Editing a minibinder against a putative pre-16S rRNA nuclease

The target was a putative pre-16S rRNA nuclease from Candidatus Azambacteria.

Target sequence: MKYLGIDYGEKRIGIAVSDDNGMIAFPHATIENISSTLAEIKKICDAEKPVQIVIGMPMLIGEVSPFMRTIRMFGDALARFVQIPVVYENEIFTTKMATRDGAKKNTLDQSSAALILQSWIDRNRKKE

Starting binder: SIKEFLKKAVKIASRVDPAMYEYFKKLLKKSKYVTWEQLERAVKKFSPEFREVYRKAFKEYKEEQ

Every structure and every verdict on binding here came from computed predictions, and none from measurement.

1. The first step made two edits to the starting binder, A to T at position 19 and K to D at position 26. The pair scored about level with the parent sequence, meaning the best design so far, and was not kept. Where alanine had only grazed target S112 and L115, threonine rested against target L108, S111 and S112. Aspartate, however, replaced a salt bridge to target D122 with a nearby like charge and gave up the lysine's packing. A gain may have offset a loss, though the whole binder also shifted.

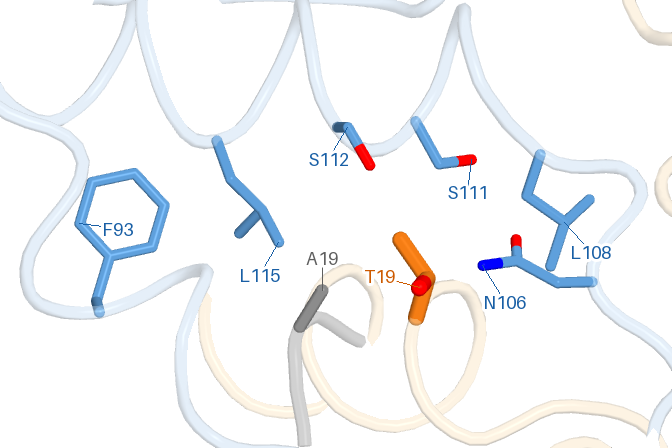
The edit A to T at position 19, with the old side chain gray, the new one orange, and target residues including L108, S111 and S112 blue. Here and below, any dashes link polar atoms that lie close in one sampled model; the text follows the consensus of the predictions, so the two can differ.

2. Next came Y to F at position 23 and Q to N at position 38. Together they were predicted to weaken binding. The tyrosine, in the binder's second helix, had hydrogen-bonded to the backbone of target A25 and leaned on target A114 and L115, while the glutamine had met target F26. The variant could not be placed reliably. Phenylalanine lacks the hydroxyl for that hydrogen bond, but this step alone could not separate the edits.

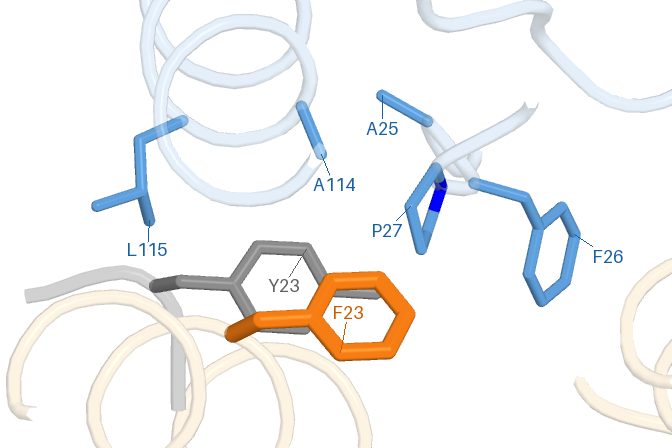
Y to F at position 23, beside target A25, A114 and L115.

3. With D to S at position 17 and V to E at position 34, the binder scored far below the parent sequence. Both positions lay in binder loops, where aspartate had brushed target L108 and valine had rested on target I24. No dependable arrangement emerged. A charge beside that greasy isoleucine may have been costly, as may a change in loop shape.

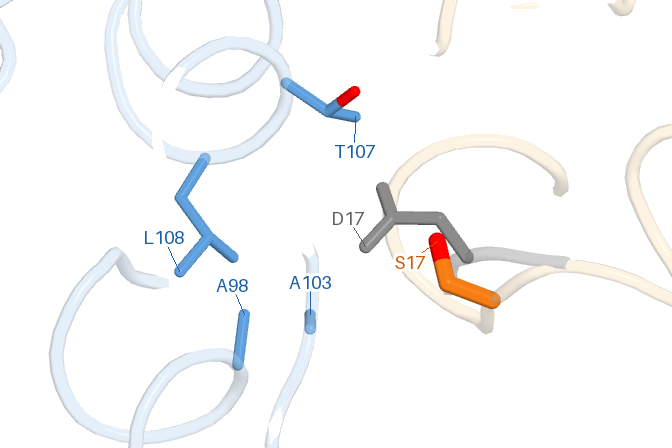
D to S at position 17, overlaid on the parent's pose near target T107 and L108.

4. A single edit, M to I at position 20, was predicted to bind worse. This second-helix methionine had made no lasting contact with the target, and the variant's placement was uncertain, so the contacts did not explain the loss.

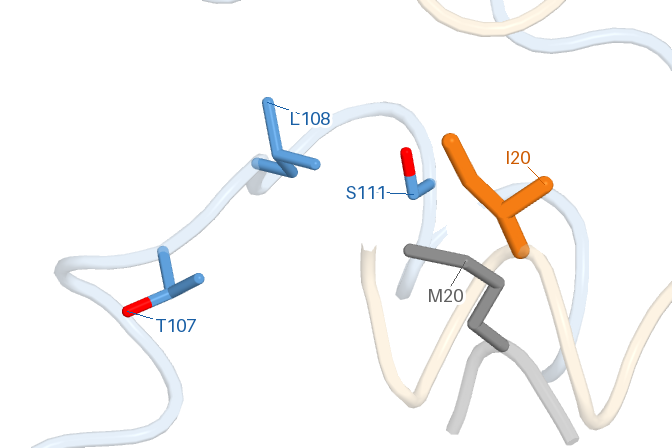
M to I at position 20, with target T107, L108 and S111.

5. This step paired A to K at position 19 with F to L at position 46, and scored below the parent sequence. The alanine had sat lightly against target S112 and L115, and the phenylalanine, in a binder loop, had lain on target P27. Without a trustworthy model of the new complex, either a poorly accommodated charge or the missing aromatic ring could have been responsible.

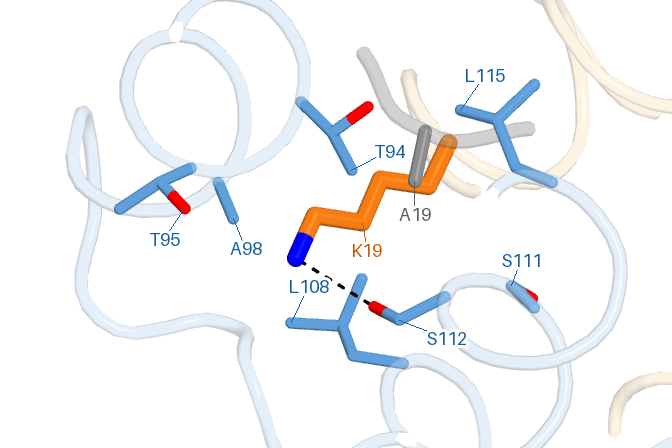
A to K at position 19, near target S111, S112 and L115.

6. Changing Y to V at position 23 was predicted to weaken binding. The model gave no convincing binding position. Valine is short and has no hydroxyl, so it presumably could neither reach the backbone of target A25 nor cover target A114 and L115 as the ring had.

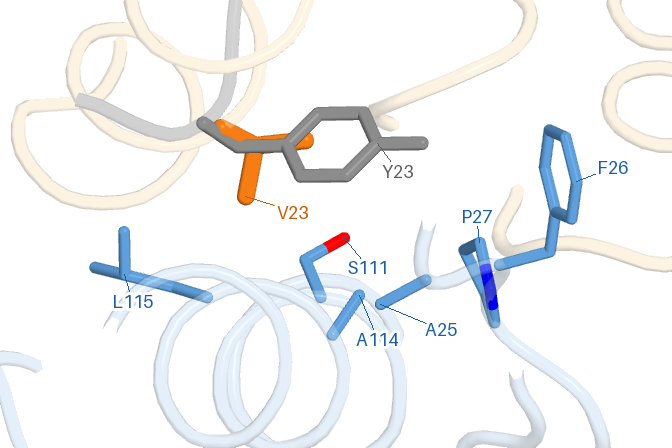
Y to V at position 23, overlaid on the parent's pose by target A25, A114 and L115.

7. The edit F to S at position 50 left predicted binding about unchanged and was not carried forward. The ring, in the binder's fourth helix, had pressed against target S111, whereas serine only skimmed target L108 and S111. Apparently a large hydrophobic side chain was dispensable here.

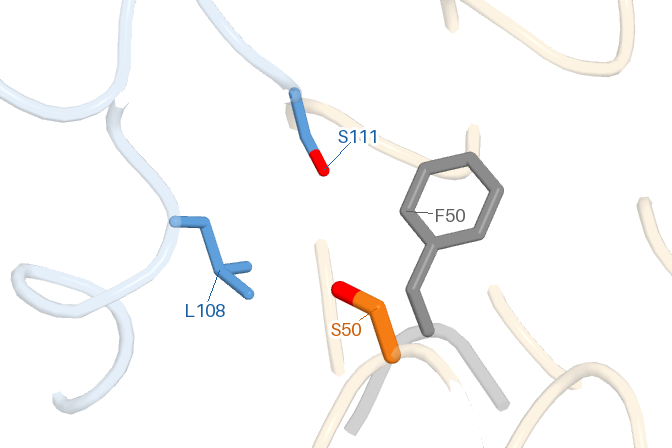
F to S at position 50, beside target L108 and S111.

8. On its own, Q to N at position 38 scored much like the parent sequence, which stayed in place. Shortening this third-helix side chain reduced its packing on target F26 to a light touch, at little apparent cost. That pointed to the loss of the tyrosine hydroxyl as the likelier problem in step 2.

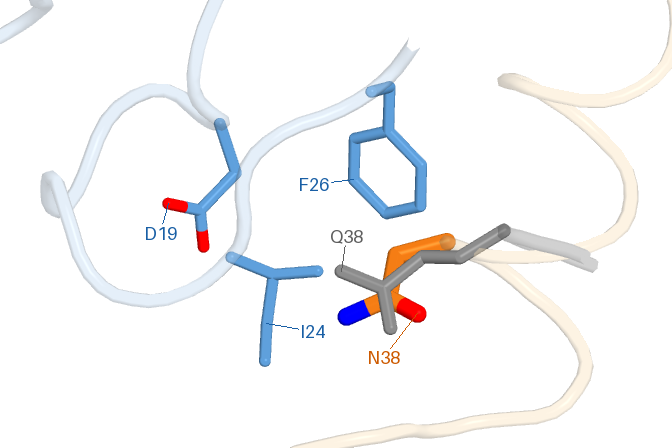
Q to N at position 38, with target D19, I24 and F26.

9. With Y to D at position 23, the binder was predicted to bind worse. Its position on the target was unresolved. Aspartate removed the ring that had lain on target A114 and L115, and its negative charge probably suited neither that nonpolar patch nor the nearby backbone.

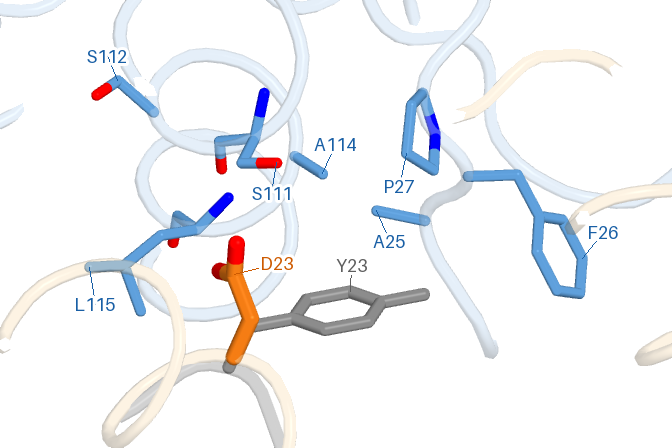
Y to D at position 23, superimposed on the parent's pose near target A25, A114 and L115.

10. The combination of Y to I at position 23 and Q to W at position 38 scored below the parent sequence. No reliable structure showed whether tryptophan met target F26 as glutamine had. Isoleucine is hydrophobic but cannot replace the tyrosine's hydrogen bond to target A25, which fitted the earlier losses there, although the bulky tryptophan might also have contributed.

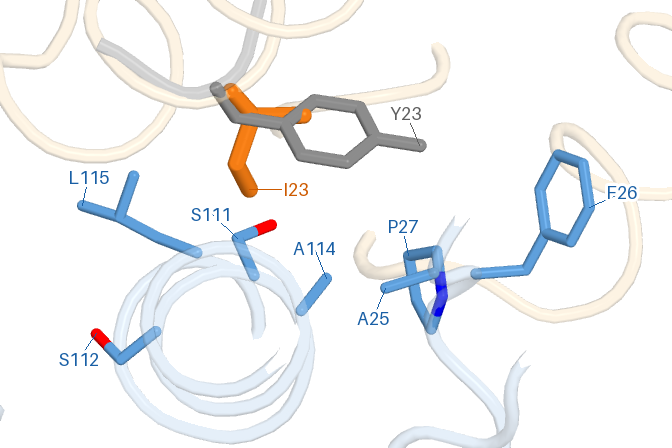
Y to I at position 23, laid onto the parent's pose beside target A25, P27 and L115.

11. Replacing L with Q at position 27 was predicted to weaken binding. This second-helix leucine had made only glancing contact with target I24 and Q118, and the variant had no clear placement. Such light contacts explained little; perhaps the leucine supported the binder's own fold.

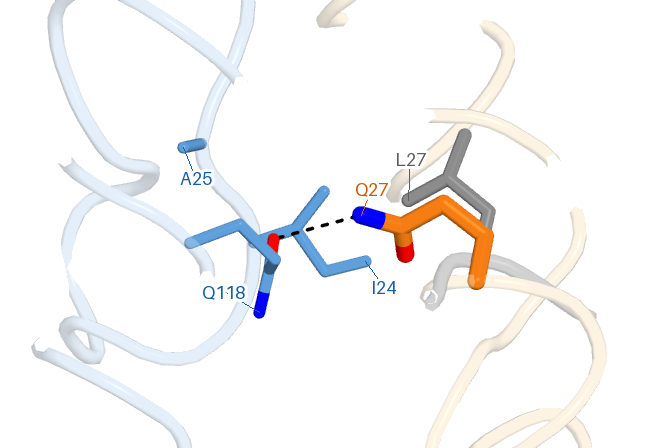
L to Q at position 27, with target I24, A25 and Q118.

12. The edit A to I at position 19 scored far above the parent sequence and was carried forward. Alanine had scarcely reached target S112 and L115, but isoleucine settled against S111, S112 and L115 on that target helix. Binder S47 also gained a backbone hydrogen bond to target Q110. As the only edit, isoleucine earned the credit, probably because its larger nonpolar side chain filled space that alanine had left open.

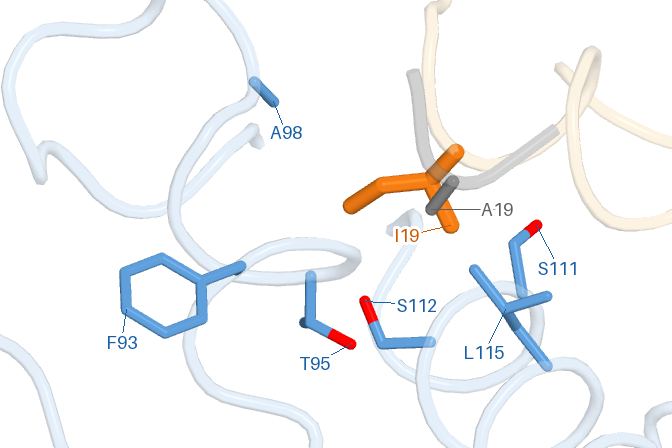
A to I at position 19, facing target S111, S112 and L115.

13. The new parent sequence received K to H at position 26 and L to F at position 39, and the result was predicted to bind far worse. Lysine had run along target L115, Q118 and S119 and formed a salt bridge with target D122, while leucine had just brushed target F26. The variant could not be positioned with confidence. The shorter, mostly neutral histidine may have lost those contacts, or phenylalanine may have crowded the binder's third helix.

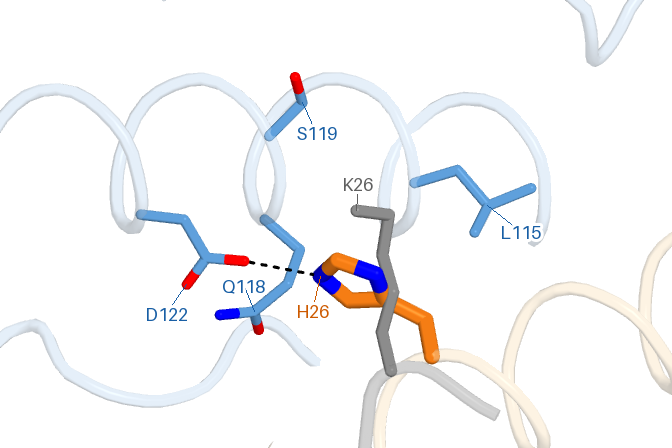
K to H at position 26, near target L115, Q118 and D122.

14. Shortening E to D at position 49 was predicted to strengthen binding, and the edit joined the parent sequence. Glutamate, in the binder's fourth helix, had hydrogen-bonded to target T107, whereas aspartate held no steady contact. The contacts did not account for the gain, but that hydrogen bond was evidently not essential.

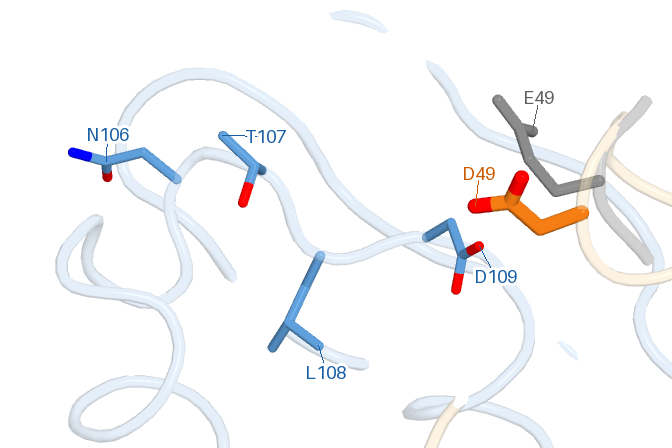
E to D at position 49, beside target T107, L108 and D109.

15. Together, E to M at position 22 and F to V at position 50 scored below the parent sequence. Methionine kept the contact with target L115 and added target F93, and binder D49 gained a hydrogen bond to target T107. Valine gave up the ring's packing on target P27 and S111, only grazing target T107 and S111. Since serine had been tolerated at position 50, lost bulk alone was a doubtful explanation, and neither edit could be singled out.

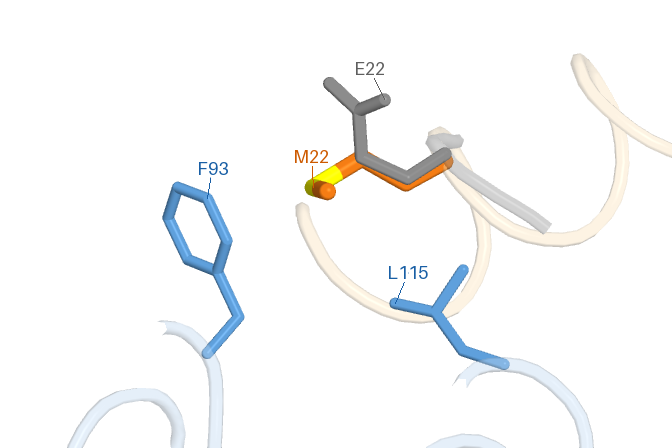
E to M at position 22, with target F93 and L115.

16. The next variant carried P to T at position 18 and Y to M at position 33, and was predicted to bind far worse. Proline had touched target M97 and R100, and threonine kept only the first. Methionine still lay on target M23 and I24, as tyrosine had, while binder S47 lost its backbone hydrogen bond to target Q110. Those losses may have mattered, but either second-helix edit could have caused the drop.

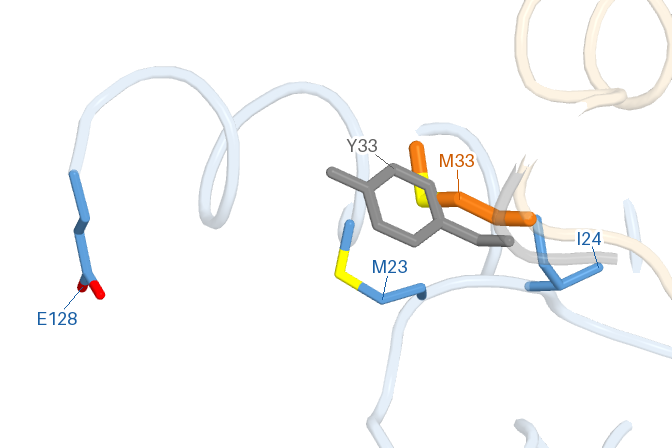
Y to M at position 33, next to target M23 and I24.

17. This step combined Q to M at position 38 with F to E at position 50. It scored above the parent sequence and replaced it. Methionine traded a hydrogen bond to target D19 for packing across target D19, I24 and F26. Glutamate exchanged the ring's packing for a hydrogen bond to target S111, despite the like charge of target D109 nearby. Binder R41 and K45 gained contacts along target F26 to H28, while binder I19, Y23 and Y33 lost some packing. A closer fit along that target strand may have helped, though the credit belonged to the pair.

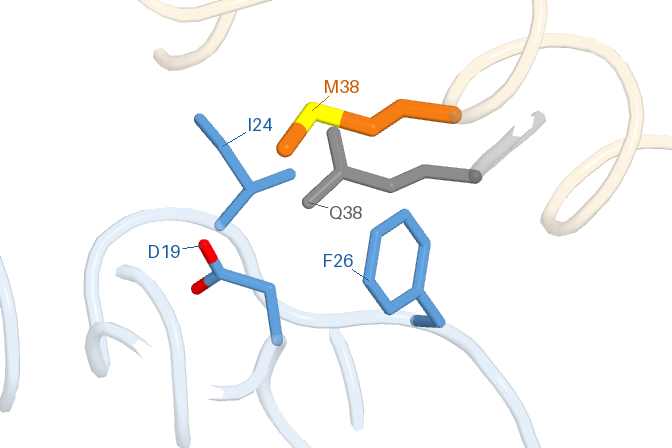
Q to M at position 38, alongside target D19, I24 and F26.

18. Making M to I at position 20 along with K to M at position 26 was predicted to strengthen binding, and both edits were kept. Isoleucine rested on target L108, where the old methionine had merely skimmed target S111. Binder M26 stayed against target L115 and Q118 without the salt bridge to target D122, and several neighboring contacts rearranged. Nonpolar packing may therefore have mattered more than charge at position 26. The isoleucine edit alone had scored worse in step 4, so its effect may have depended on the surrounding edits, or been outweighed here by its partner.

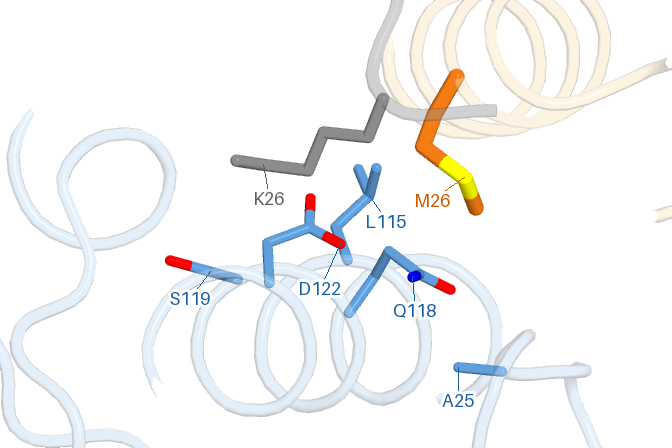
K to M at position 26, facing target L115, Q118 and D122.

19. With Y to N at position 23, the binder scored far below the parent sequence. Tyrosine had hydrogen-bonded to the backbone of target A25 and nestled among target A25, P27, A114 and L115. Asparagine bonded instead to the backbone of target S111 and touched only target S111 and L115, while binder I19, M26 and K30 lost some packing. It seemed too short to span the target's strand and helix.

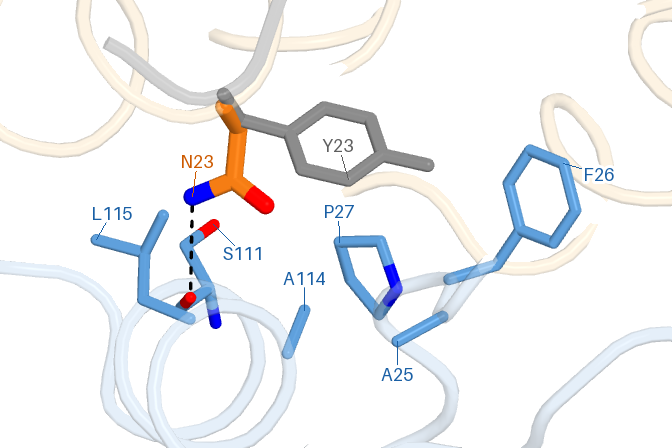
Y to N at position 23, among target A25, P27, S111 and L115.

The best design was the one from step 18, which was predicted to bind far better than the start. Its edits gave the binder I19, I20, M26, M38, D49 and E50.

Final binder: SIKEFLKKAVKIASRVDPIIYEYFKMLLKKSKYVTWEMLERAVKKFSPDEREVYRKAFKEYKEEQ

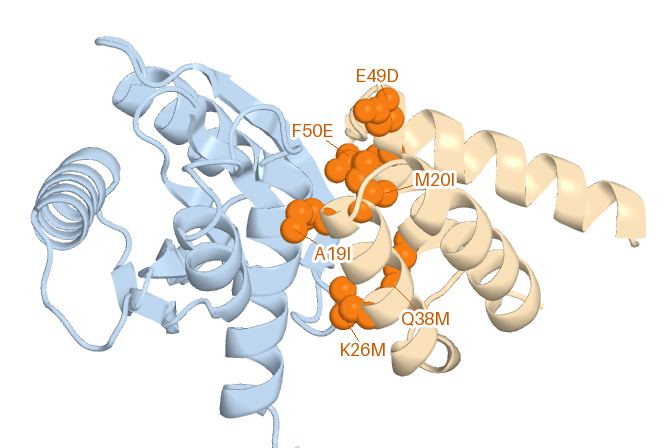
The whole final complex, with the target pale blue, the binder pale orange, and side chains that differ from the start as orange spheres.

For this target, the predictions favored a binder that covered both the target stretch from M23 to H28 and the target helix from Q110 to D122. Tyrosine at binder position 23 joined the two, with a ring for packing and a hydroxyl for the backbone of target A25. Isoleucine at position 19, against the target helix, gave the clearest single gain.

Around these, the predictions favored methionines at binder positions 26 and 38, isoleucine at 20 and a hydrogen-bonding glutamate at 50, each adopted as half of a pair, and aspartate over glutamate at 49. Binder Y33, V34, A42 and F46 supplied nonpolar contact with target M23, I24, F26 and P27, while binder K30 and R41 formed salt bridges with target D122 and D20.

Above all, the predictions argued against replacing binder Y23, since every variant that did so scored lower. They also disfavored glutamine in place of binder L27. Less certainly, because the evidence came from paired edits, they favored avoiding a charge at binder positions 19 and 34, avoiding histidine at 26, and leaving binder P18, Y33, L39 and F46 as they were.